The target was a YheU family protein from Gammaproteobacteria.

Target sequence: MGQLNIPWQELSKDALDGVIQEFVTREGTEYGALEVSMADKCHQVRQQLERGEALITFDESTQSCSIVPVG

Starting nanobody sequence: QVQLVESGGGMVQPGGSLRLSCAASGFSSDDYFESWVRRAPGKGPEWVSVIGSRRGDISYADSVEGRFTISRDNAKNTLYLQMNSLKPEDTALYYCARLEFGSSGRSRYYWGQGTQVTVSS

Structure prediction before any mutation:
Amino acid sequence: MGQLNIPWQELSKDALDGVIQEFVTREGTEYGALEVSMADKCHQVRQQLERGEALITFDESTQSCSIVPVG
Amino acid sequence: QVQLVESGGGMVQPGGSLRLSCAASGFSSDDYFESWVRRAPGKGPEWVSVIGSRRGDISYADSVEGRFTISRDNAKNTLYLQMNSLKPEDTALYYCARLEFGSSGRSRYYWGQGTQVTVSS
């Protein structure tokens, strides 16, 4: 509908890292900082993408990316 | 000053073909996706086809796969959509869109004004 699947393989390393960091930062600001470091969270998200367990989506209406679980 | 300009729309009979063009200018990012998006009467936007800048990976909406072909001429900075076997349900305003990513991962989304495609007998 208004969402586009962004294959992570098409992004440069810097762009992918930035998308992951932006997403993790956005999630973290709702609850504040927790024990798990930003770097650890970003690594976990990267692993999920590489394993096919998550997808990057772009929503035209919000003009923003999200990382969502497969299934 | 970035710009996307679509052309090539028109009226055709079912089963006909059209080729859309989208001339891009003013863009400098190497990390982007270019796409065709359509808005049919009474419906929201539908991503028709997308091509990535780095690997050239292509995807199509199920409704057009096998009938439409996206391509890009990098020397002319122009995106194309070859539309074959057109159906009345393909009637829509077609516009090209460009999604750019910066090194920080921030995205910027641009679109043109569109070109009308009408498929009717």
């Amino acid at each position: 509908m208004g969402q586009l699947n962004i294959p992570w393989q098409e992004l440069s390393k810097d762009a992918l890292d930035g998308v992951i960091q932006e997403f993790v930062t956005r999630e973290g600001t709702e609850y504040g900082a927790l024990e798990v470091s930003m770097a650890d969270k970003c690594h976990q998200v990267r692993q999920q993408l590489e394993r096919g367990e998550a997808l990057i989506t772009f929503d035209e209406s919000t003009q923003s990316c999200s990382i969502v679980p497969v299934g | 000053q970035v710009q996307l300009v679509e052309s090539g729309g028109g009226m055709v009979q079912p089963g006909g073909s059209l080729r859309l063009s989208c001339a891009a200018s003013g863009f400098s990012s190497d990390d982007y996706f270019e796409s065709w998006v359509r808005r049919a009467p009474g419906k929201g936007p539908e991503w028709v086809s997308v091509i990535g800048s780095r690997r050239g990976d292509i995807s199509y909406a199920d409704s057009v796969e096998g009938r439409f072909t996206i391509s890009r001429d990098n020397a002319k900075n122009t995106l194309y959509l070859q539309m074959n076997s057109l159906k009345p349900e393909d009637t829509a305003l077609y516009y090209c869109a460009r999604l750019e990513f910066g090194s920080s991962g921030r995205s910027r989304y641009y679109w043109g004004q569109g070109t009308q495609v009408t498929v009717s007998s």

All the structures and binding effects described here were computed rather than measured, and it would take experiments to confirm them.

## Asp57 to Asn

The first mutant changed the binder's Asp57 to Asn, in CDR2, and the modelled interface stayed about the same. The aspartate had held its negative charge near the target's Glu10. Asparagine removed that charge and added a hydrogen bond to Glu10, while the binder's Arg55 gained one to the backbone of target Gln9. Relieving the repulsion was apparently not enough, so the starting design was kept.

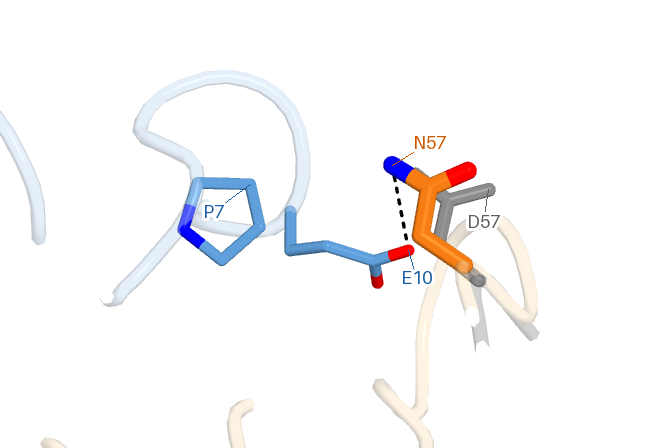
Asp57 to Asn beside target Pro7 and Glu10, with the old side chain in gray, the new one in orange and target residues in blue. Dashes in these pictures mark polar contacts in a single prediction; only those that persist from model to model count as bonds in the text.

## Gly105 to Ala

With Gly105 to Ala, in the binder's CDR3, the modelled interface deteriorated. Glycine had only grazed the target helix at Ala15, Gly18 and Val19, and alanine made no consistent contact. The binder's Tyr109 also lost its hydrogen bond to target Glu60. Perhaps the loop needed a backbone shape that glycine adopts more easily, though the contacts did not establish this. Glycine stayed.

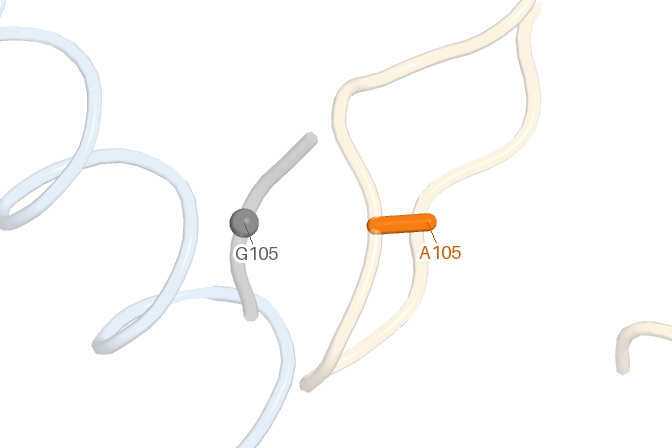
Gly105 to Ala, with the old binder laid onto the new pose.

## Asp57 to Tyr

Back in the binder's CDR2, Asp57 to Tyr improved the modelled interface. In place of a like charge beside target Glu10, an aromatic ring now lay against both Glu10 and Pro7. Nearby, the binder's Arg55 traded its packing against target Gln9 for a hydrogen bond to that residue's backbone, and binder Gly56 lost its backbone bond to Glu10. Since removing the charge with asparagine had made little difference, the added surface against Pro7 was the likelier cause. This mutant became the best design so far.

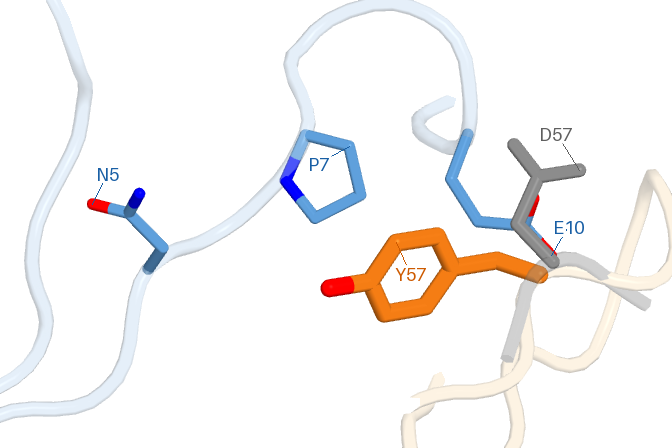
Asp57 to Tyr, with target Asn5, Pro7 and Glu10.

## Ser107 to Pro

The modelled interface improved when Ser107 to Pro was added in the binder's CDR3. Serine had only brushed the target's Phe58, Gln63, Ser64 and Cys65, whereas proline settled against the strand residues Phe58 and Cys65. The neighbouring binder residue, Arg106, gained a salt bridge to target Glu22 and a hydrogen bond to the backbone of Thr62, although binder Asp31 lost contact with target Ala15. Proline's nonpolar ring probably suited this hydrophobic patch, and its rigidity may have steadied the loop. It was carried forward with Tyr57.

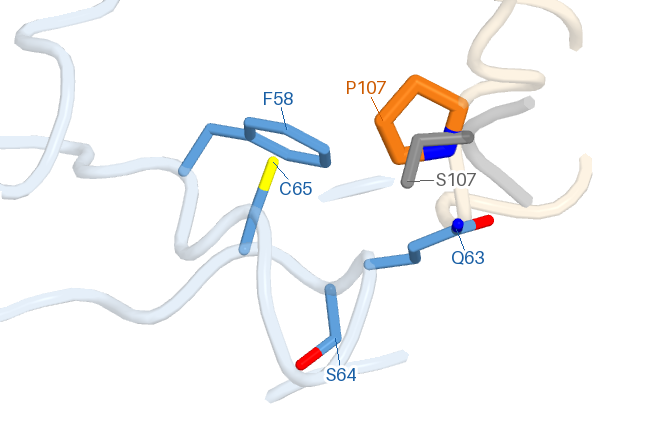
Ser107 to Pro, with target Phe58, Gln63, Ser64 and Cys65.

## Pro107 to His

At the same binder position, Pro107 to His made the modelled interface deteriorate. Histidine still met the target's Phe58 and Cys65, and it added contact with Ser64 and a hydrogen bond to the backbone of Gln63. The binder's Tyr95 and Tyr109 also bonded to target Glu60. However, binder Arg106 lost its salt bridge to Glu22, and binder Tyr57 lost a backbone bond to Glu10. The new contacts seemingly could not replace the loop shape that proline supported, so proline was retained.

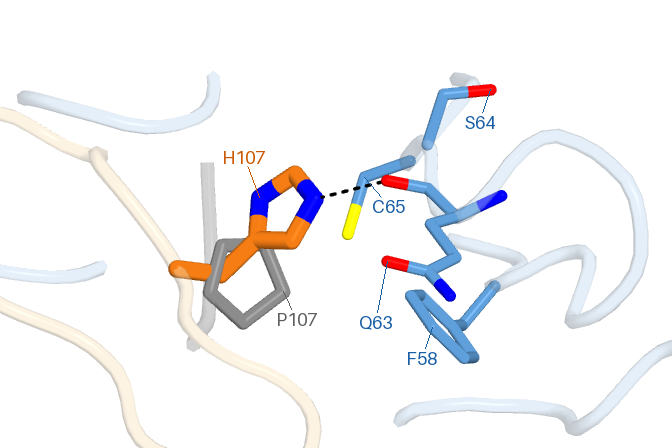
Pro107 to His, with target Phe58, Gln63, Ser64 and Cys65.

## Ser104 to Gln

Changing the binder's Ser104 to Gln, in CDR3, left the modelled interface much as it was. Both side chains only skimmed Gly18 and Glu22 on the target helix. The longer polar group found no new partner, and the substitution was not kept.

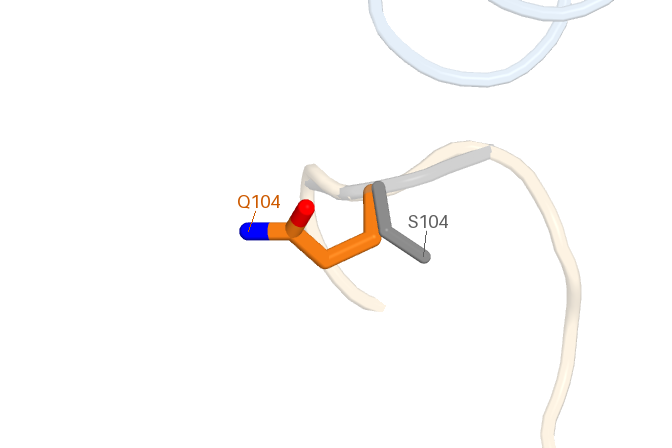
A close-up of Ser104 to Gln in the binder.

## Leu99 to Tyr

Next came Leu99 to Tyr in the binder's CDR3, and the modelled interface deteriorated. Leucine had rested against target Phe58. Tyrosine kept that contact and reached target Leu4, while binder Tyr109 gained a hydrogen bond to Glu60. Meanwhile, the binder's framework Trp47 lost its bond to the backbone of target Gly2. The larger, more polar ring may have fitted this hydrophobic area poorly and disturbed its neighbours. Leucine remained.

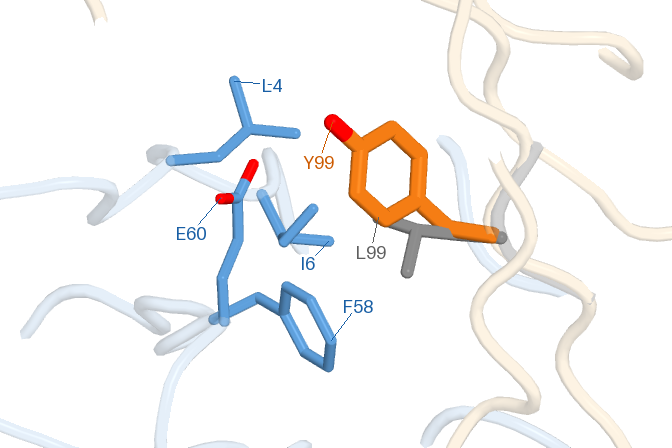
Leu99 to Tyr among target Leu4, Ile6, Phe58 and Glu60.

## Gly102 to Ser

The modelled interface was essentially unchanged by Gly102 to Ser in the binder's CDR3. Glycine had made glancing contact with target Asp14 and Ala15, and serine grazed only Ala15. Elsewhere, binder Tyr109 gained a hydrogen bond to target Glu60 as binder Arg106 lost its bond to Thr62. The best design so far kept its glycine.

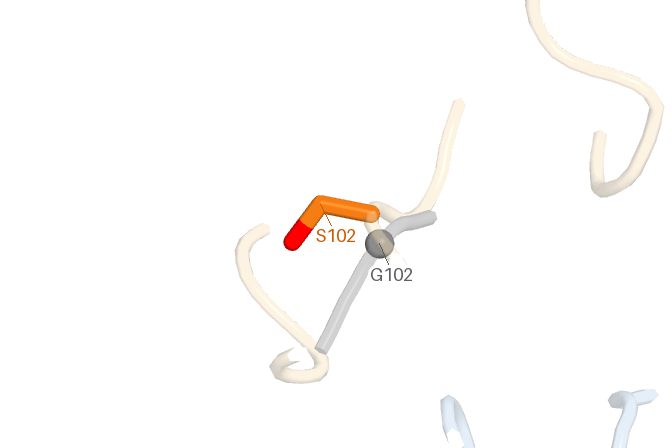
A close-up of Gly102 to Ser in the binder.

## Arg106 to His

Arg106 to His, also in the binder's CDR3, made no clear difference to the modelled interface. Histidine stayed against target Glu22 but gave up the salt bridge and the hydrogen bond to the backbone of Thr62. It also removed a positive charge from beside the target's Arg26, so lost attraction and relieved repulsion may have roughly cancelled. Arginine was left in place.

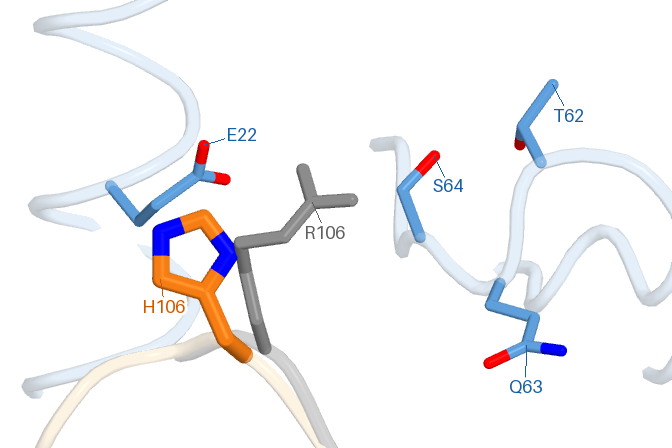
Arg106 to His, with target Glu22, Thr62, Gln63 and Ser64.

## Tyr57 to Phe

In the mutant carrying Tyr57 to Phe in CDR2, the modelled interface held steady. Phenylalanine lay against target Pro7 and Glu10 as tyrosine had, with the same backbone hydrogen bond to Glu10. This suggested that the ring supplied the benefit at this position and the hydroxyl was dispensable. Tyrosine stayed in the best design so far.

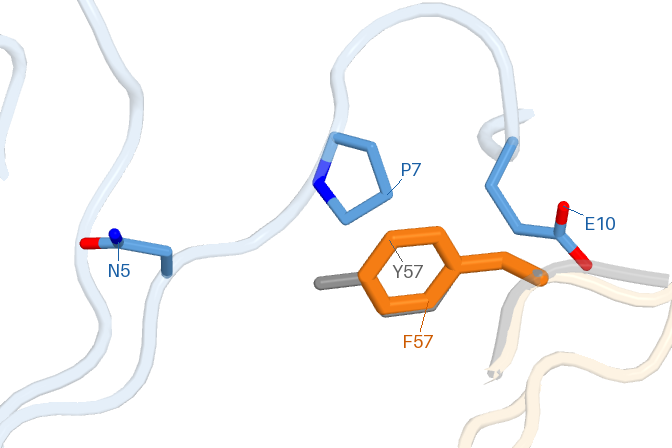
Tyr57 to Phe, with target Asn5, Pro7 and Glu10.

## Arg106 to Gly

Removing a binder side chain altogether, with Arg106 to Gly, left the modelled interface about level. The salt bridge to target Glu22, the bond to Thr62 and the like charge near Arg26 all disappeared, leaving a faint contact with Glu22. Together with the histidine mutant, this implied that arginine contributed little on balance, however persuasive its salt bridge looked. Glycine was not adopted.

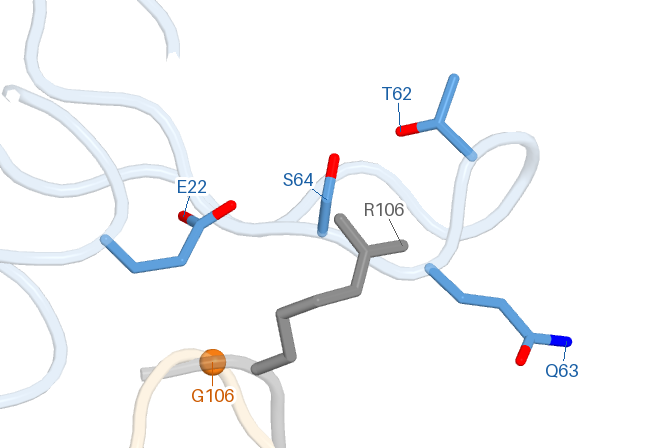
Arg106 to Gly, with target Glu22, Thr62, Gln63 and Ser64.

## Ser104 to Leu

The modelled interface neither improved nor deteriorated appreciably with the binder's Ser104 to Leu. Like serine and glutamine, leucine hardly reached target Gly18 and Glu22. The position seemed too peripheral for polarity to matter, and serine was kept.

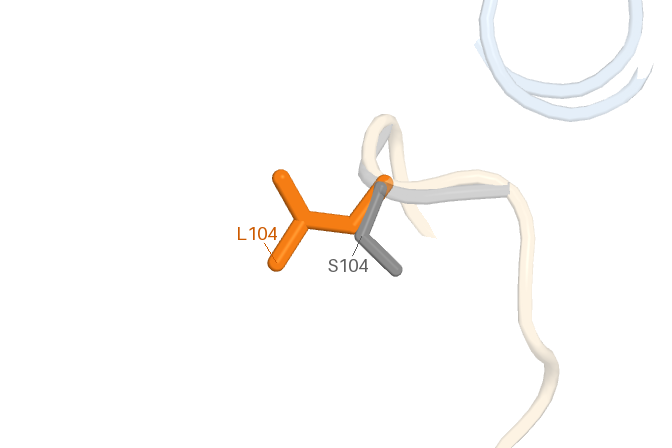
A close-up of Ser104 to Leu in the binder.

## Tyr109 to Leu

Further along the binder's CDR3, Tyr109 to Leu improved the modelled interface. Tyrosine had lain against target Phe58, Glu60 and Gln63, and its hydrogen bond to Glu60 had come and gone among the mutants. Leucine kept the contacts with Phe58 and Glu60, and the binder's framework Trp111 now met target Met1. A smaller aliphatic side chain may have let the surrounding surfaces fit together more closely. Leu109 joined Tyr57 and Pro107 in the best design so far.

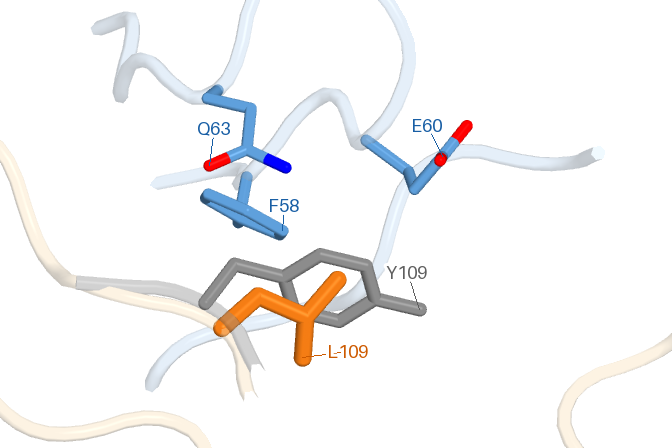
Tyr109 to Leu, with target Phe58, Glu60 and Gln63.

## Leu99 to Ile

After the substitution of the binder's Leu99 to Ile, the modelled interface was about as good as before. Isoleucine preserved the contact with target Phe58, and binder Leu109 picked up packing and a backbone hydrogen bond with target Gln63. Unlike tyrosine, isoleucine matches leucine in size and hydrophobicity, which probably explained why it was tolerated. It was not carried forward.

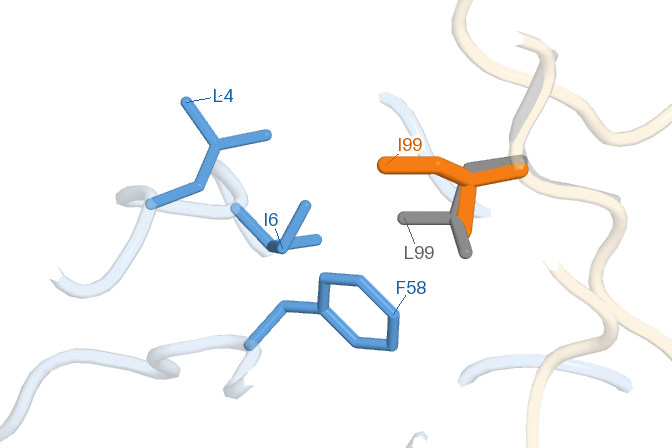
Leu99 to Ile, with target Leu4, Ile6 and Phe58.

## Leu109 to Ile

The same exchange at another binder position, Leu109 to Ile, gave a comparable modelled interface. Isoleucine leaned on target Gln63 instead of Phe58 and Glu60, while binder Trp111 gained contact with Glu60. A moderate size and aliphatic character thus appeared to matter more here than the exact partners. Leucine was retained.

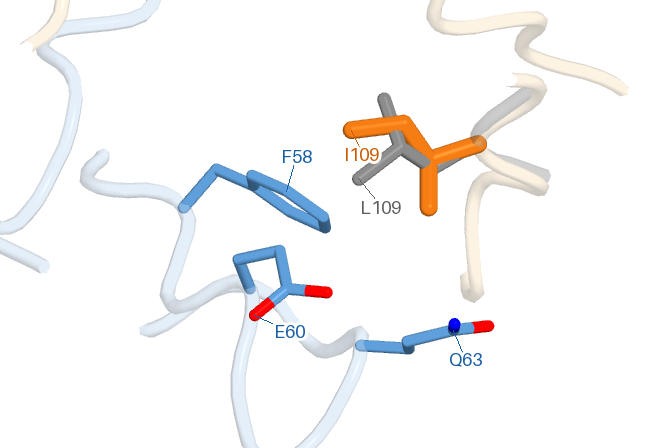
Leu109 to Ile, with target Phe58, Glu60 and Gln63.

## Gly102 to Tyr

Gly102 to Tyr, in the binder's CDR3, had little effect on the modelled interface. Where glycine had brushed target Asp14 and Ala15, even this large ring only grazed Ala15. Binder Asp31 gained contact with Ala15, and binder Arg54 lost a hydrogen bond to the backbone of target Glu10. As with serine, there seemed to be room but little to grip, and glycine stayed.

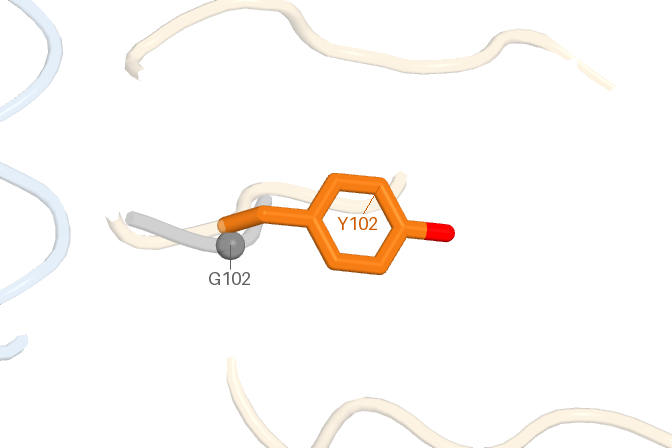
A close-up of Gly102 to Tyr in the binder.

## The overall best design

The best design of the series combined Asp57 to Tyr, Ser107 to Pro and Tyr109 to Leu. Its modelled interface was greatly improved over that of the starting design and was predicted with confidence.

Final nanobody sequence: QVQLVESGGGMVQPGGSLRLSCAASGFSSDDYFESWVRRAPGKGPEWVSVIGSRRGYISYADSVEGRFTISRDNAKNTLYLQMNSLKPEDTALYYCARLEFGSSGRPRLYWGQGTQVTVSS

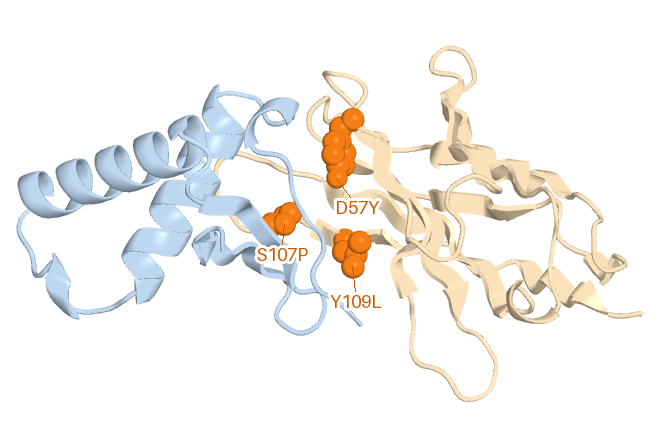
The whole final complex, with the target in pale blue, the binder in pale orange and the side chains that differ from the start as orange spheres.

## What the predictions favored

One part of the modelled interface centred on the target's stretch from Ile6 to Ser12. The binder's CDR2 backbone hydrogen-bonded to Glu10, its Asp31 bonded to Ser12, and its Phe33 and Phe101 covered Ile6 and Leu11. Here the predictions favored an aromatic ring, Tyr or Phe, at binder position 57 against target Pro7 and Glu10.

The other part was largely hydrophobic. Around target Phe58, the predictions favored proline at binder position 107 and Leu or Ile at 99 and 109. Alongside, the binder's Val37, Pro45, Trp47 and Trp111 gathered around target Met1, and its Trp47 and Val50 met Leu4, although none of these binder residues was varied.

The substitutions to avoid, according to the predictions, were bulky rings at binder positions 99, 107 and 109, and alanine in place of Gly105. Binder positions 102, 104 and 106 accepted quite different side chains with no clear gain. Overall, the predictions favored well-fitted nonpolar surface over additional hydrogen bonds or charge pairs.